Mutational analysis of a nanobody designed against E2 family protein E

The target was E2 family protein E from a Chloroflexota bacterium, possibly a single domain of it: MTMERRLREVELLRQRYSRVEHGSDLDWLMFKDFPLPSGWDRGSTDILVLIPPGYPETPPDNFYVPNGLRLQSNTVPGNFAEGQEVLGASWAQFSYHAETWTPTHDLWNGDTLVTFMTAVERRLREAN

The starting design was a nanobody (VHH), numbered here sequentially along its chain: QVQLVESGGGLVQAGGSLTLSCVASGRTSSIKEMGWFRQAPGKEREFVAAITKTGMVKNYADSVKGRFTISRDDAKNTVYLQMNSLKPEETAVYYCAAAEYSDARFEPENIDYWGQGTQVTVSS

The two are predicted to dock like this:
Amino acid sequence: MTMERRLREVELLRQRYSRVEHGSDLDWLMFKDFPLPSGWDRGSTDILVLIPPGYPETPPDNFYVPNGLRLQSNTVPGNFAEGQEVLGASWAQFSYHAETWTPTHDLWNGDTLVTFMTAVERRLREAN
Amino acid sequence: QVQLVESGGGLVQAGGSLTLSCVASGRTSSIKEMGWFRQAPGKEREFVAAITKTGMVKNYADSVKGRFTISRDDAKNTVYLQMNSLKPEETAVYYCAAAEYSDARFEPENIDYWGQGTQVTVSS
């Protein structure tokens, strides 16, 4: 069941991240107070991820942070656009598209929301 | 291949409203984002609004925020643009656009499919 898989994946995410919230339909995740590496204008941020209807066959696409996030130099990050209406509120989008996406029926051998968040962490480490 | 067909254009007085529709047909499963551009005589095409396939993300040009609303009906493969409080400077040909990748830069060079356009004329 797609819902059962999503719930199990939230449990895995909560083992890795301290504050994970989600919608009642499990069509979005919110990572509260997500730590940012050196190079950003703040020590943490919220991150919003949308879970598409075809998940896991369709990966998440892009991720979102509050408007106003900047590099420590006070410049705008790359692949970043503010003022996106997401779930009825305004967010900034980081453009990210999975180059490969190979989910499996189990949660250990293929791509999952955990591997997607690993890619998000990698993007943010580049602080550009 | 995807075909986009616009409808709903016409003549309206300033302060009036129009609803544009865009029906997508063909191999639409690859479409991630649809939206609208417009082009006035002698100007470049400019972004108006976009909506993702799921409808969860919408974006608007600053000049139309609060007056225009983009929406979609997935069962009909149709995207709508509700235009309220129209201004004479919004006279233009309005083009439906579709892209196979979602990108914060819904810009002409990133568009995979264009409609033929529908004329909107706003009289003062």

The site combined strands and loops of the target. In the nanobody's CDR2, T54 lay against target P53, M56 against target D27, L50 and L87, V57 against target V86, and N59 against target Q84. M56 and K58 formed backbone hydrogen bonds with target L87 and E85, respectively. In CDR3, S102 hydrogen-bonded to target N62, while A104 touched target A81 and bonded through its backbone to target Q93.

All structures and binding effects were computed rather than measured, and may be mistaken. Each candidate was made by mutating the best design so far and was compared with it.

1. The first candidate combined M to F at position 56 with V to N at position 57. M56 had touched target D27, L50 and L87, and V57 had rested on target V86. The pair was predicted to impair binding, and no reliable pose emerged. A rigid ring may have fitted poorly at 56, or a polar amide may have been a poor partner for V86.

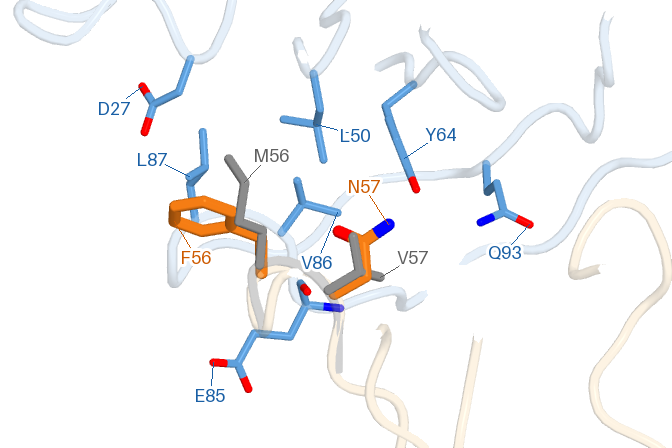
M to F at position 56 and V to N at position 57, overlaid on the earlier pose near target L50, V86 and L87, with old side chains gray, new ones orange and target residues blue. Only one of the repeated predictions is pictured each time, with dashes for its possible hydrogen bonds; a bond that most other predictions lack is treated as absent in the text.

2. V to G at position 57 was paired with N to R at position 59, replacing the residues that met target V86 and Q84. This candidate ranked lower and could not be placed with confidence. Glycine offers no side chain to cover V86, a plausible cost, although the arginine could also have contributed.

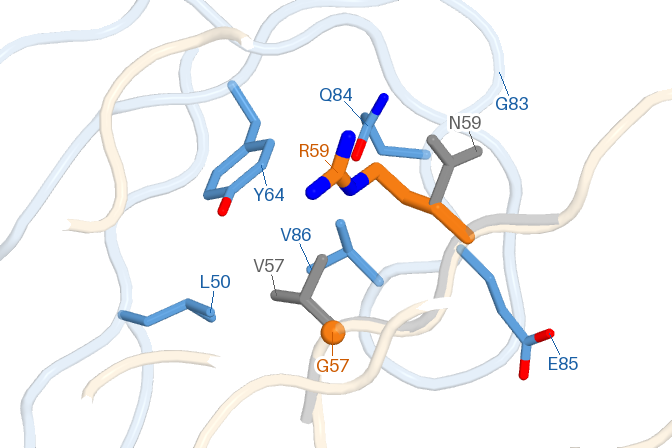
V to G at position 57 and N to R at position 59, overlaid on the earlier pose near target Q84 and V86.

3. V to P at position 57 altered only the residue resting on target V86. Predicted affinity decreased, again without a dependable pose. Proline restricts the backbone and lacks an amide hydrogen, so it may have distorted the segment that paired with target E85 and L87.

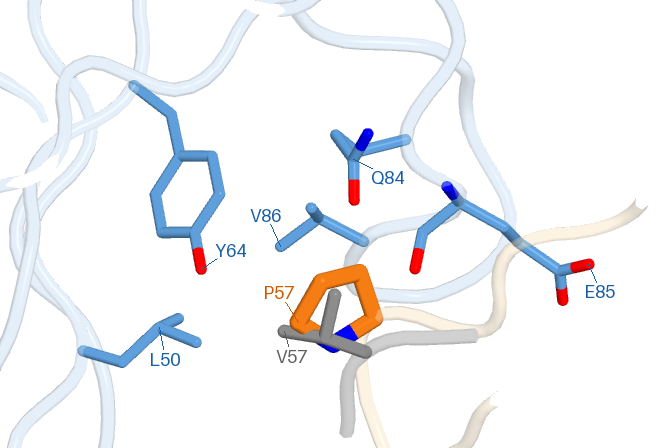
V to P at position 57, overlaid on the earlier pose near target Y64, E85 and V86.

4. In CDR1, E to K at position 33 reversed the charge of a residue with no stable target contact. The candidate outperformed the starting design in silico and became the best design so far. K33 only grazed target Q84, but CDR2 rearranged its contacts: V57 gained target Y64, T54 lost its packing against target P53, and M56 lost target L87. A positive charge may have suited a site bearing the target's acidic D27, D61 and E85, although no salt bridge appeared.

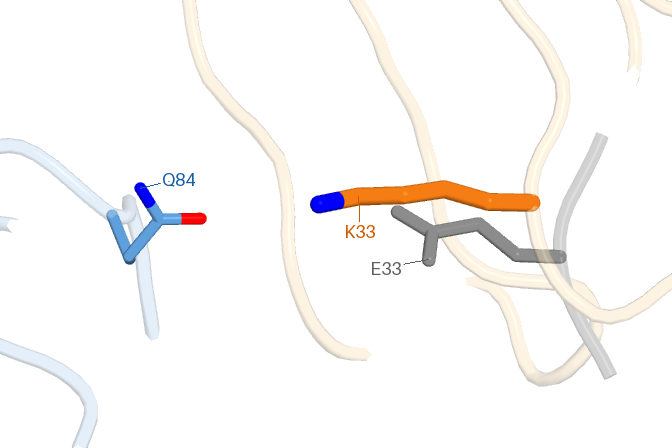
E to K at position 33, with target Q84.

5. M to R at position 56 replaced a methionine that by then touched only target L50. Predicted affinity increased greatly, and the mutation was carried forward. R56 kept the L50 contact and added hydrogen bonds to the backbone of target D27 and I51. Arginine probably suited this spot because its aliphatic stem could lie against the leucine while its guanidinium group reached backbone carbonyls.

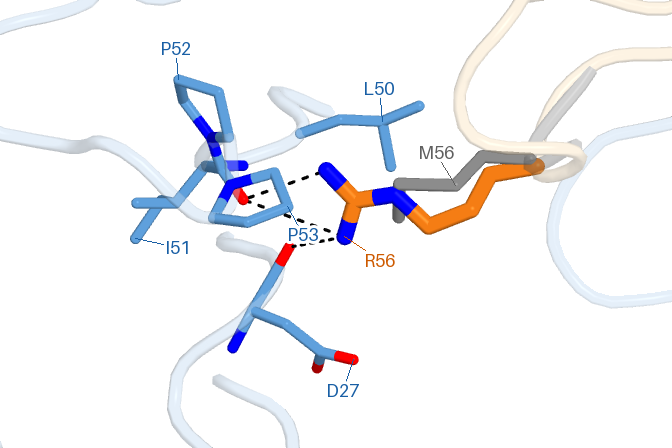
M to R at position 56, with target D27, L50 and I51.

6. V to T at position 57 accompanied D to T at position 103. V57 had contacted target Y64 and V86, while D103, in CDR3, lay against target S95 and hydrogen-bonded to target H97. The candidate ranked far lower, with no trustworthy pose. Threonine would bring a hydroxyl to a hydrophobic contact at 57 and remove the carboxylate at 103; either could have been responsible.

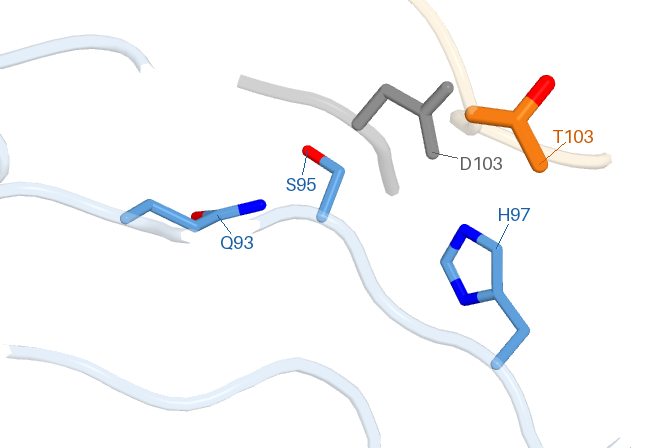
D to T at position 103, overlaid on the earlier pose near target Q93, S95 and H97.

7. K to W at position 53 changed a CDR2 residue that had no persistent contact with the target. It was predicted to impair binding severely. W53 found no partner either, while D103 lost target S95 and H97, and A104 lost a backbone hydrogen bond to target S95. The bulky ring may have disturbed CDR3 indirectly.

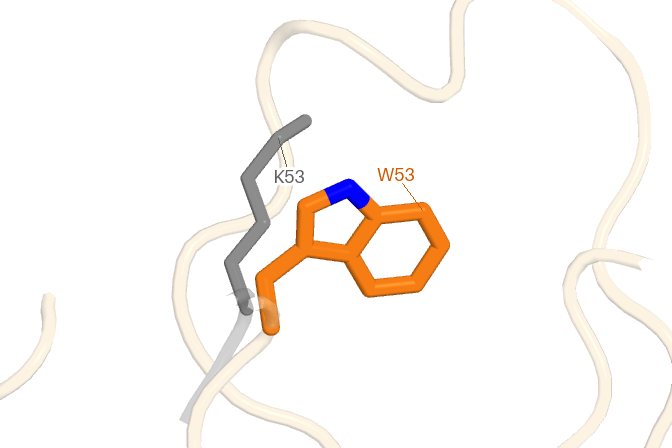
K to W at position 53, with no target residue near enough to be drawn.

8. This candidate carried V to E at position 57 and D to Y at position 103, where the old residues met target Y64 and V86, and target S95 and H97, respectively. It underperformed badly in silico, and its placement was uncertain. A charge against a hydrophobic patch and a large ring in place of a short acid were both plausible liabilities.

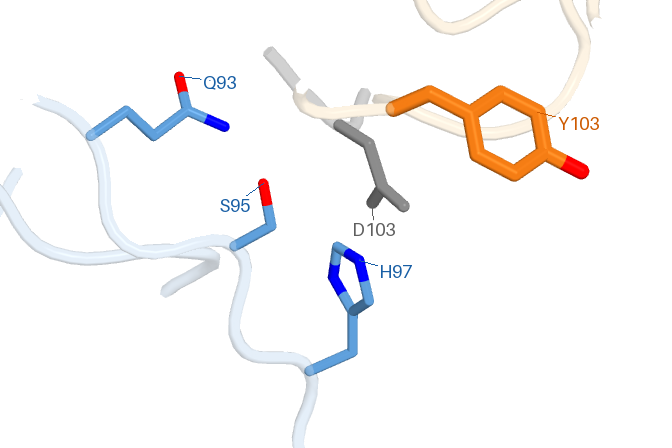
D to Y at position 103, overlaid on the earlier pose near target Q93, S95 and H97.

9. S to A at position 102 came with N to D at position 110. S102 had hydrogen-bonded to target D61 and N62 through its side chain, and to target N62 and Q93 through its backbone; N110 had no regular partner. The pair was predicted to improve binding, and both were retained. A102 kept only the backbone bonds, Y101 gained contact with target H97, and D110 made no steady contact. The hydroxyl thus appeared dispensable, though the gain could not be assigned to either mutation.

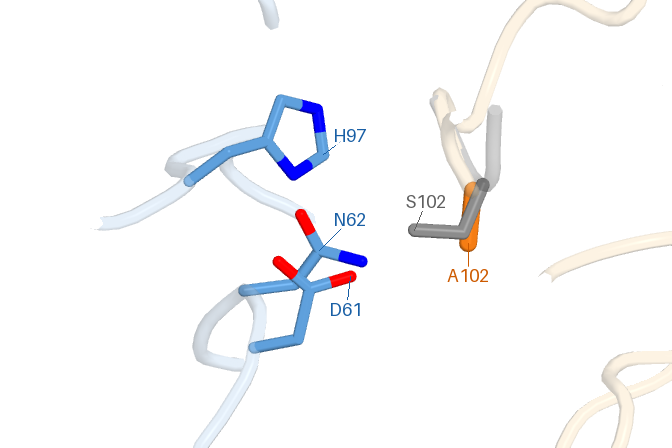
S to A at position 102, with target D61, N62 and H97.

10. N to R at position 59 and Y to W at position 101 enlarged the residues touching target Q84 and H97. Together they were expected to hurt considerably. R59 still reached Q84, but W101 had no stable contact. Losing H97 was a possible cause, although both candidates carrying R59 had ranked lower.

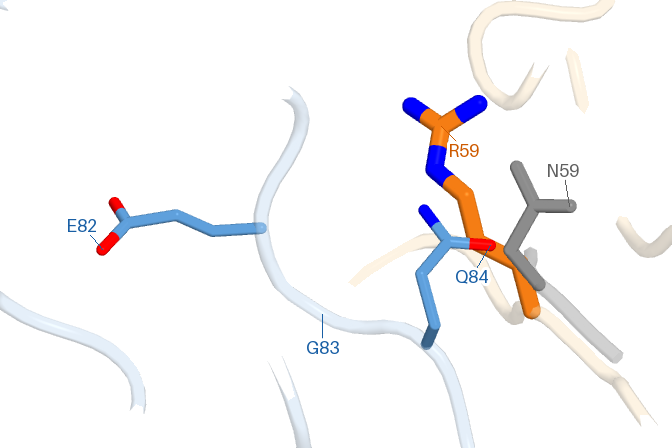
N to R at position 59, with target E82, G83 and Q84.

11. K to W at position 53 was tried on the updated design, where the lysine still had no steady target contact. The candidate ranked lower. W53 again engaged nothing, and this time no contacts were lost, so the interface did not explain the result. The loop's shape or positive charge may have mattered.

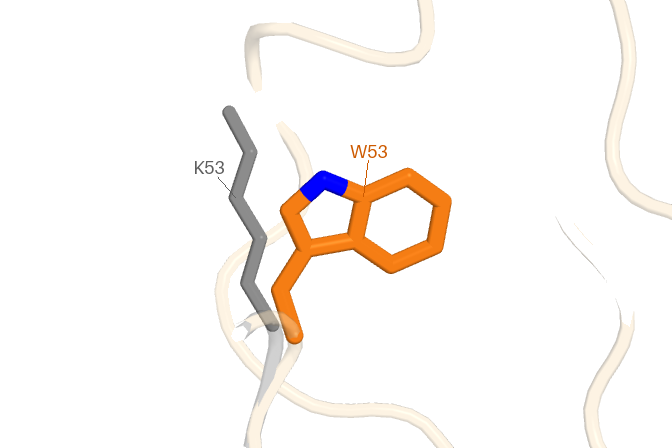
K to W at position 53, with no target residue in drawing range.

12. R to V at position 105 replaced a CDR3 residue that just brushed target A81. Predicted affinity was essentially unchanged, and the mutation was not adopted. V105 brushed A81 in the same way, suggesting that arginine's length and charge contributed little there.

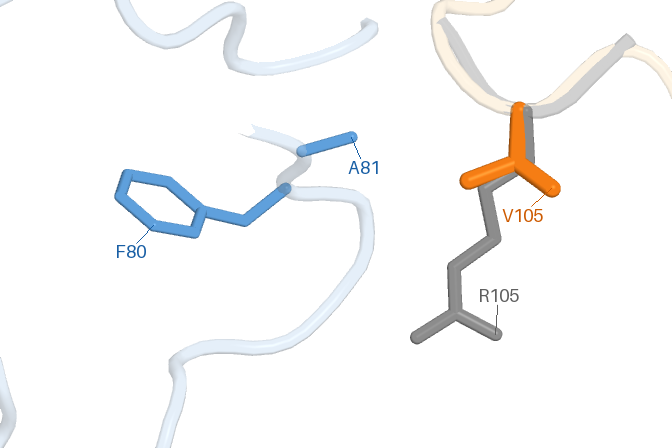
R to V at position 105, with target F80 and A81.

13. T to D at position 54 was combined with Y to K at position 101. T54 had made marginal contact with target P53, and Y101 had lain against target H97. This candidate ranked higher and became the best design so far. D54 had no steady partner, while K101 preserved the H97 contact, which evidently needed no aromatic ring. The contacts did not reveal which mutation helped.

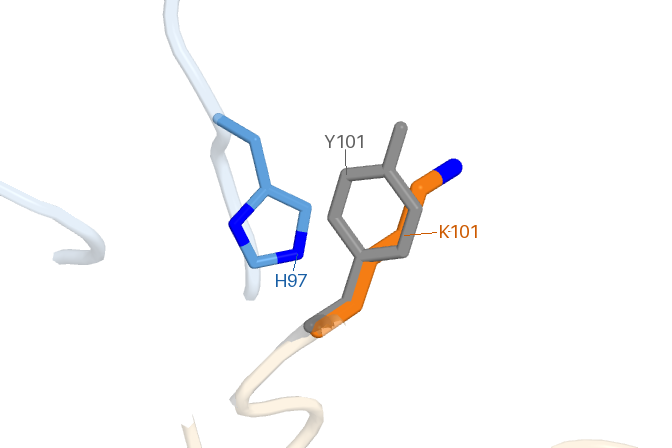
Y to K at position 101, with target H97.

14. R to K at position 56 was joined by A to V at position 102. R56 had touched target L50 and bonded to the backbone of target D27 and I51; the backbone of A102 had bonded to target N62 and Q93. Predicted affinity decreased sharply, and no credible pose was found. Lysine keeps the charge but may not reproduce arginine's hydrogen bonds, and a branched valine may have crowded the backbone contacts at 102.

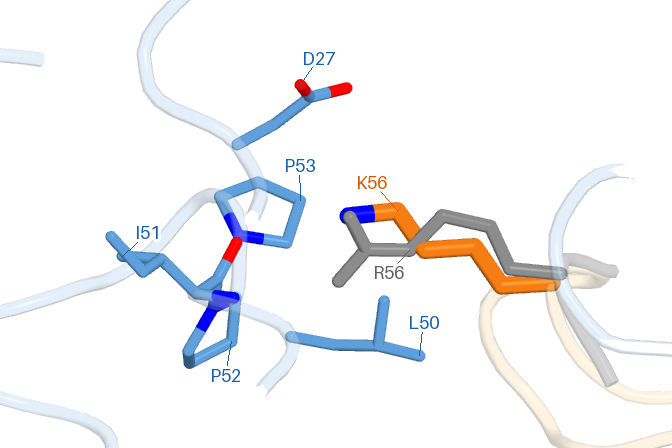
R to K at position 56, with target D27, L50 and I51.

15. R to M at position 56 was tested with R to V at position 105. The former arginine had engaged target D27, L50 and I51, and the latter now rested on target A81. The candidate underperformed in silico. M56 kept L50 but lost both hydrogen bonds, and V105 only skimmed A81. Since the valine alone had been neutral earlier, position 56 was the likelier cause.

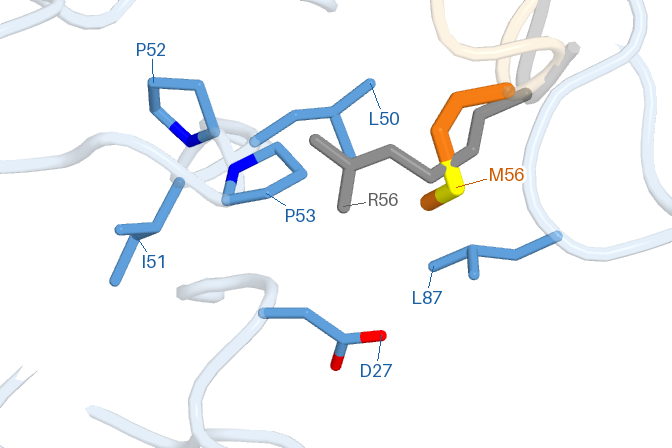
R to M at position 56, with target D27, L50 and I51.

16. A to S at position 102 accompanied A to Q at position 104. A102 had made backbone bonds to target N62 and Q93, while A104 nestled against target A81, Q84 and Q93 and bonded through its backbone to target S95. The pair ranked much lower. S102 regained side-chain bonds to D61 and N62 but lost its backbone bond to N62. Q104 touched A81 and hydrogen-bonded to S95 but gave up Q84 and Q93, and K101 lost target H97. Because serine had been tolerated earlier, crowding by glutamine seemed the more probable explanation.

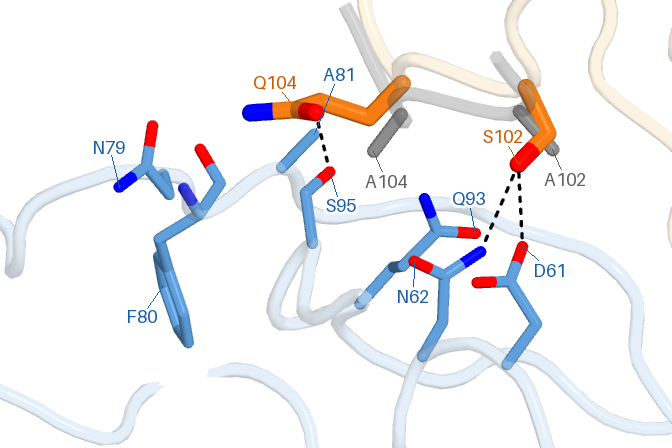
A to S at position 102 and A to Q at position 104, with target D61, N62, A81, Q93 and S95.

17. A to V at position 104 was made alone, at the alanine bounded by target A81, Q84, Q93 and S95. It was expected to hurt substantially. V104 touched target N79, A81, Q93 and S95 but lost Q84 and the backbone bond to S95, while K101 lost target H97 and D103 no longer lay against S95. Even this modest enlargement probably pushed CDR3 out of position.

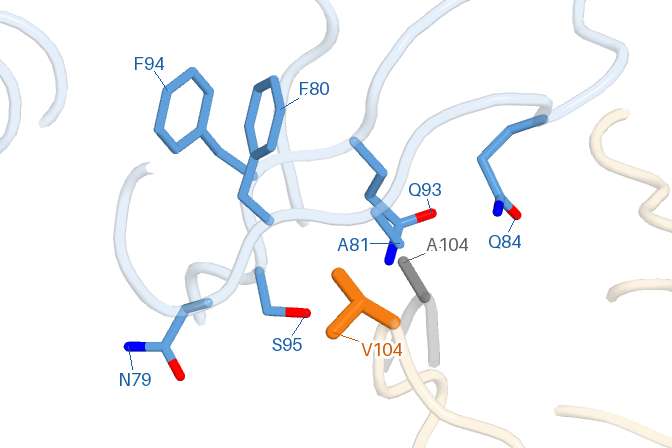
A to V at position 104, with target N79, A81, Q93 and S95.

18. R to F at position 56 was paired with K to Y at position 101, replacing the residues that met target D27, L50 and I51, and target H97, respectively. The candidate was predicted to impair binding heavily and yielded no convincing pose. Tyrosine had been accommodated at 101 before, so suspicion fell mainly on phenylalanine, whose ring cannot supply arginine's hydrogen bonds.

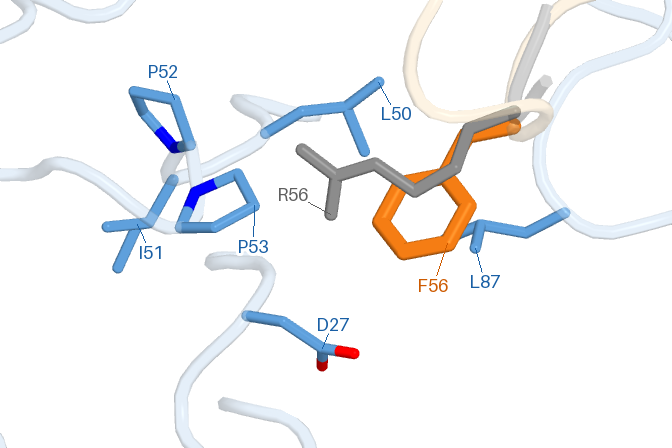
R to F at position 56, with target D27, L50 and I51.

The best design overall was candidate 13, which ranked far higher than the starting design and had a confidently predicted interface. It carried E to K at position 33, T to D at position 54, M to R at position 56, Y to K at position 101, S to A at position 102 and N to D at position 110.

Its sequence was: QVQLVESGGGLVQAGGSLTLSCVASGRTSSIKKMGWFRQAPGKEREFVAAITKDGRVKNYADSVKGRFTISRDDAKNTVYLQMNSLKPEETAVYYCAAAEKADARFEPEDIDYWGQGTQVTVSS

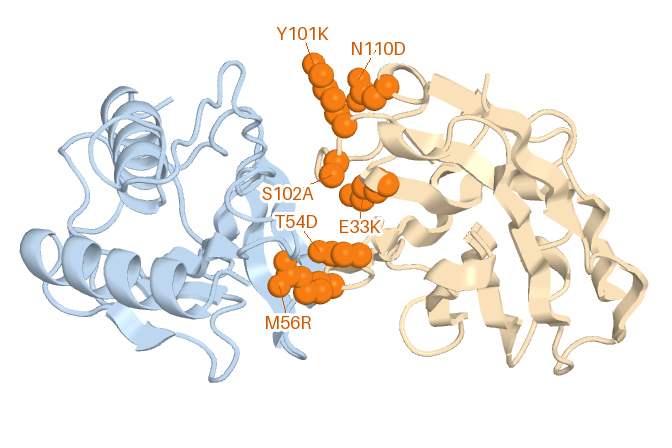
The final complex, with the target pale blue, the nanobody pale orange and side chains differing from the start as orange spheres.

In CDR2, the predictions favored arginine at position 56, lying on target L50 and bonding to the backbone of target D27 and I51. Beside it they favored valine at 57 against target Y64 and V86, with K58 paired to the backbone of target E85 and N59 on target Q84. Every candidate that replaced V57 lost a reliable pose, though only proline was tested alone.

In CDR3, the predictions favored small residues that let the backbone approach the target: alanine at 104 against target A81, Q84, Q93 and S95, and, less certainly, alanine at 102 by target N62 and Q93. Target H97 was met by K101 and D103, the aspartate having been replaced only in paired mutations. Position 105 appeared tolerant, and lysine was preferred to glutamate at 33. The changes disfavored in silico were larger side chains at 104, tryptophan at 53, proline at 57 and, on the evidence of pairs, other residues at 57 or the loss of arginine at 56.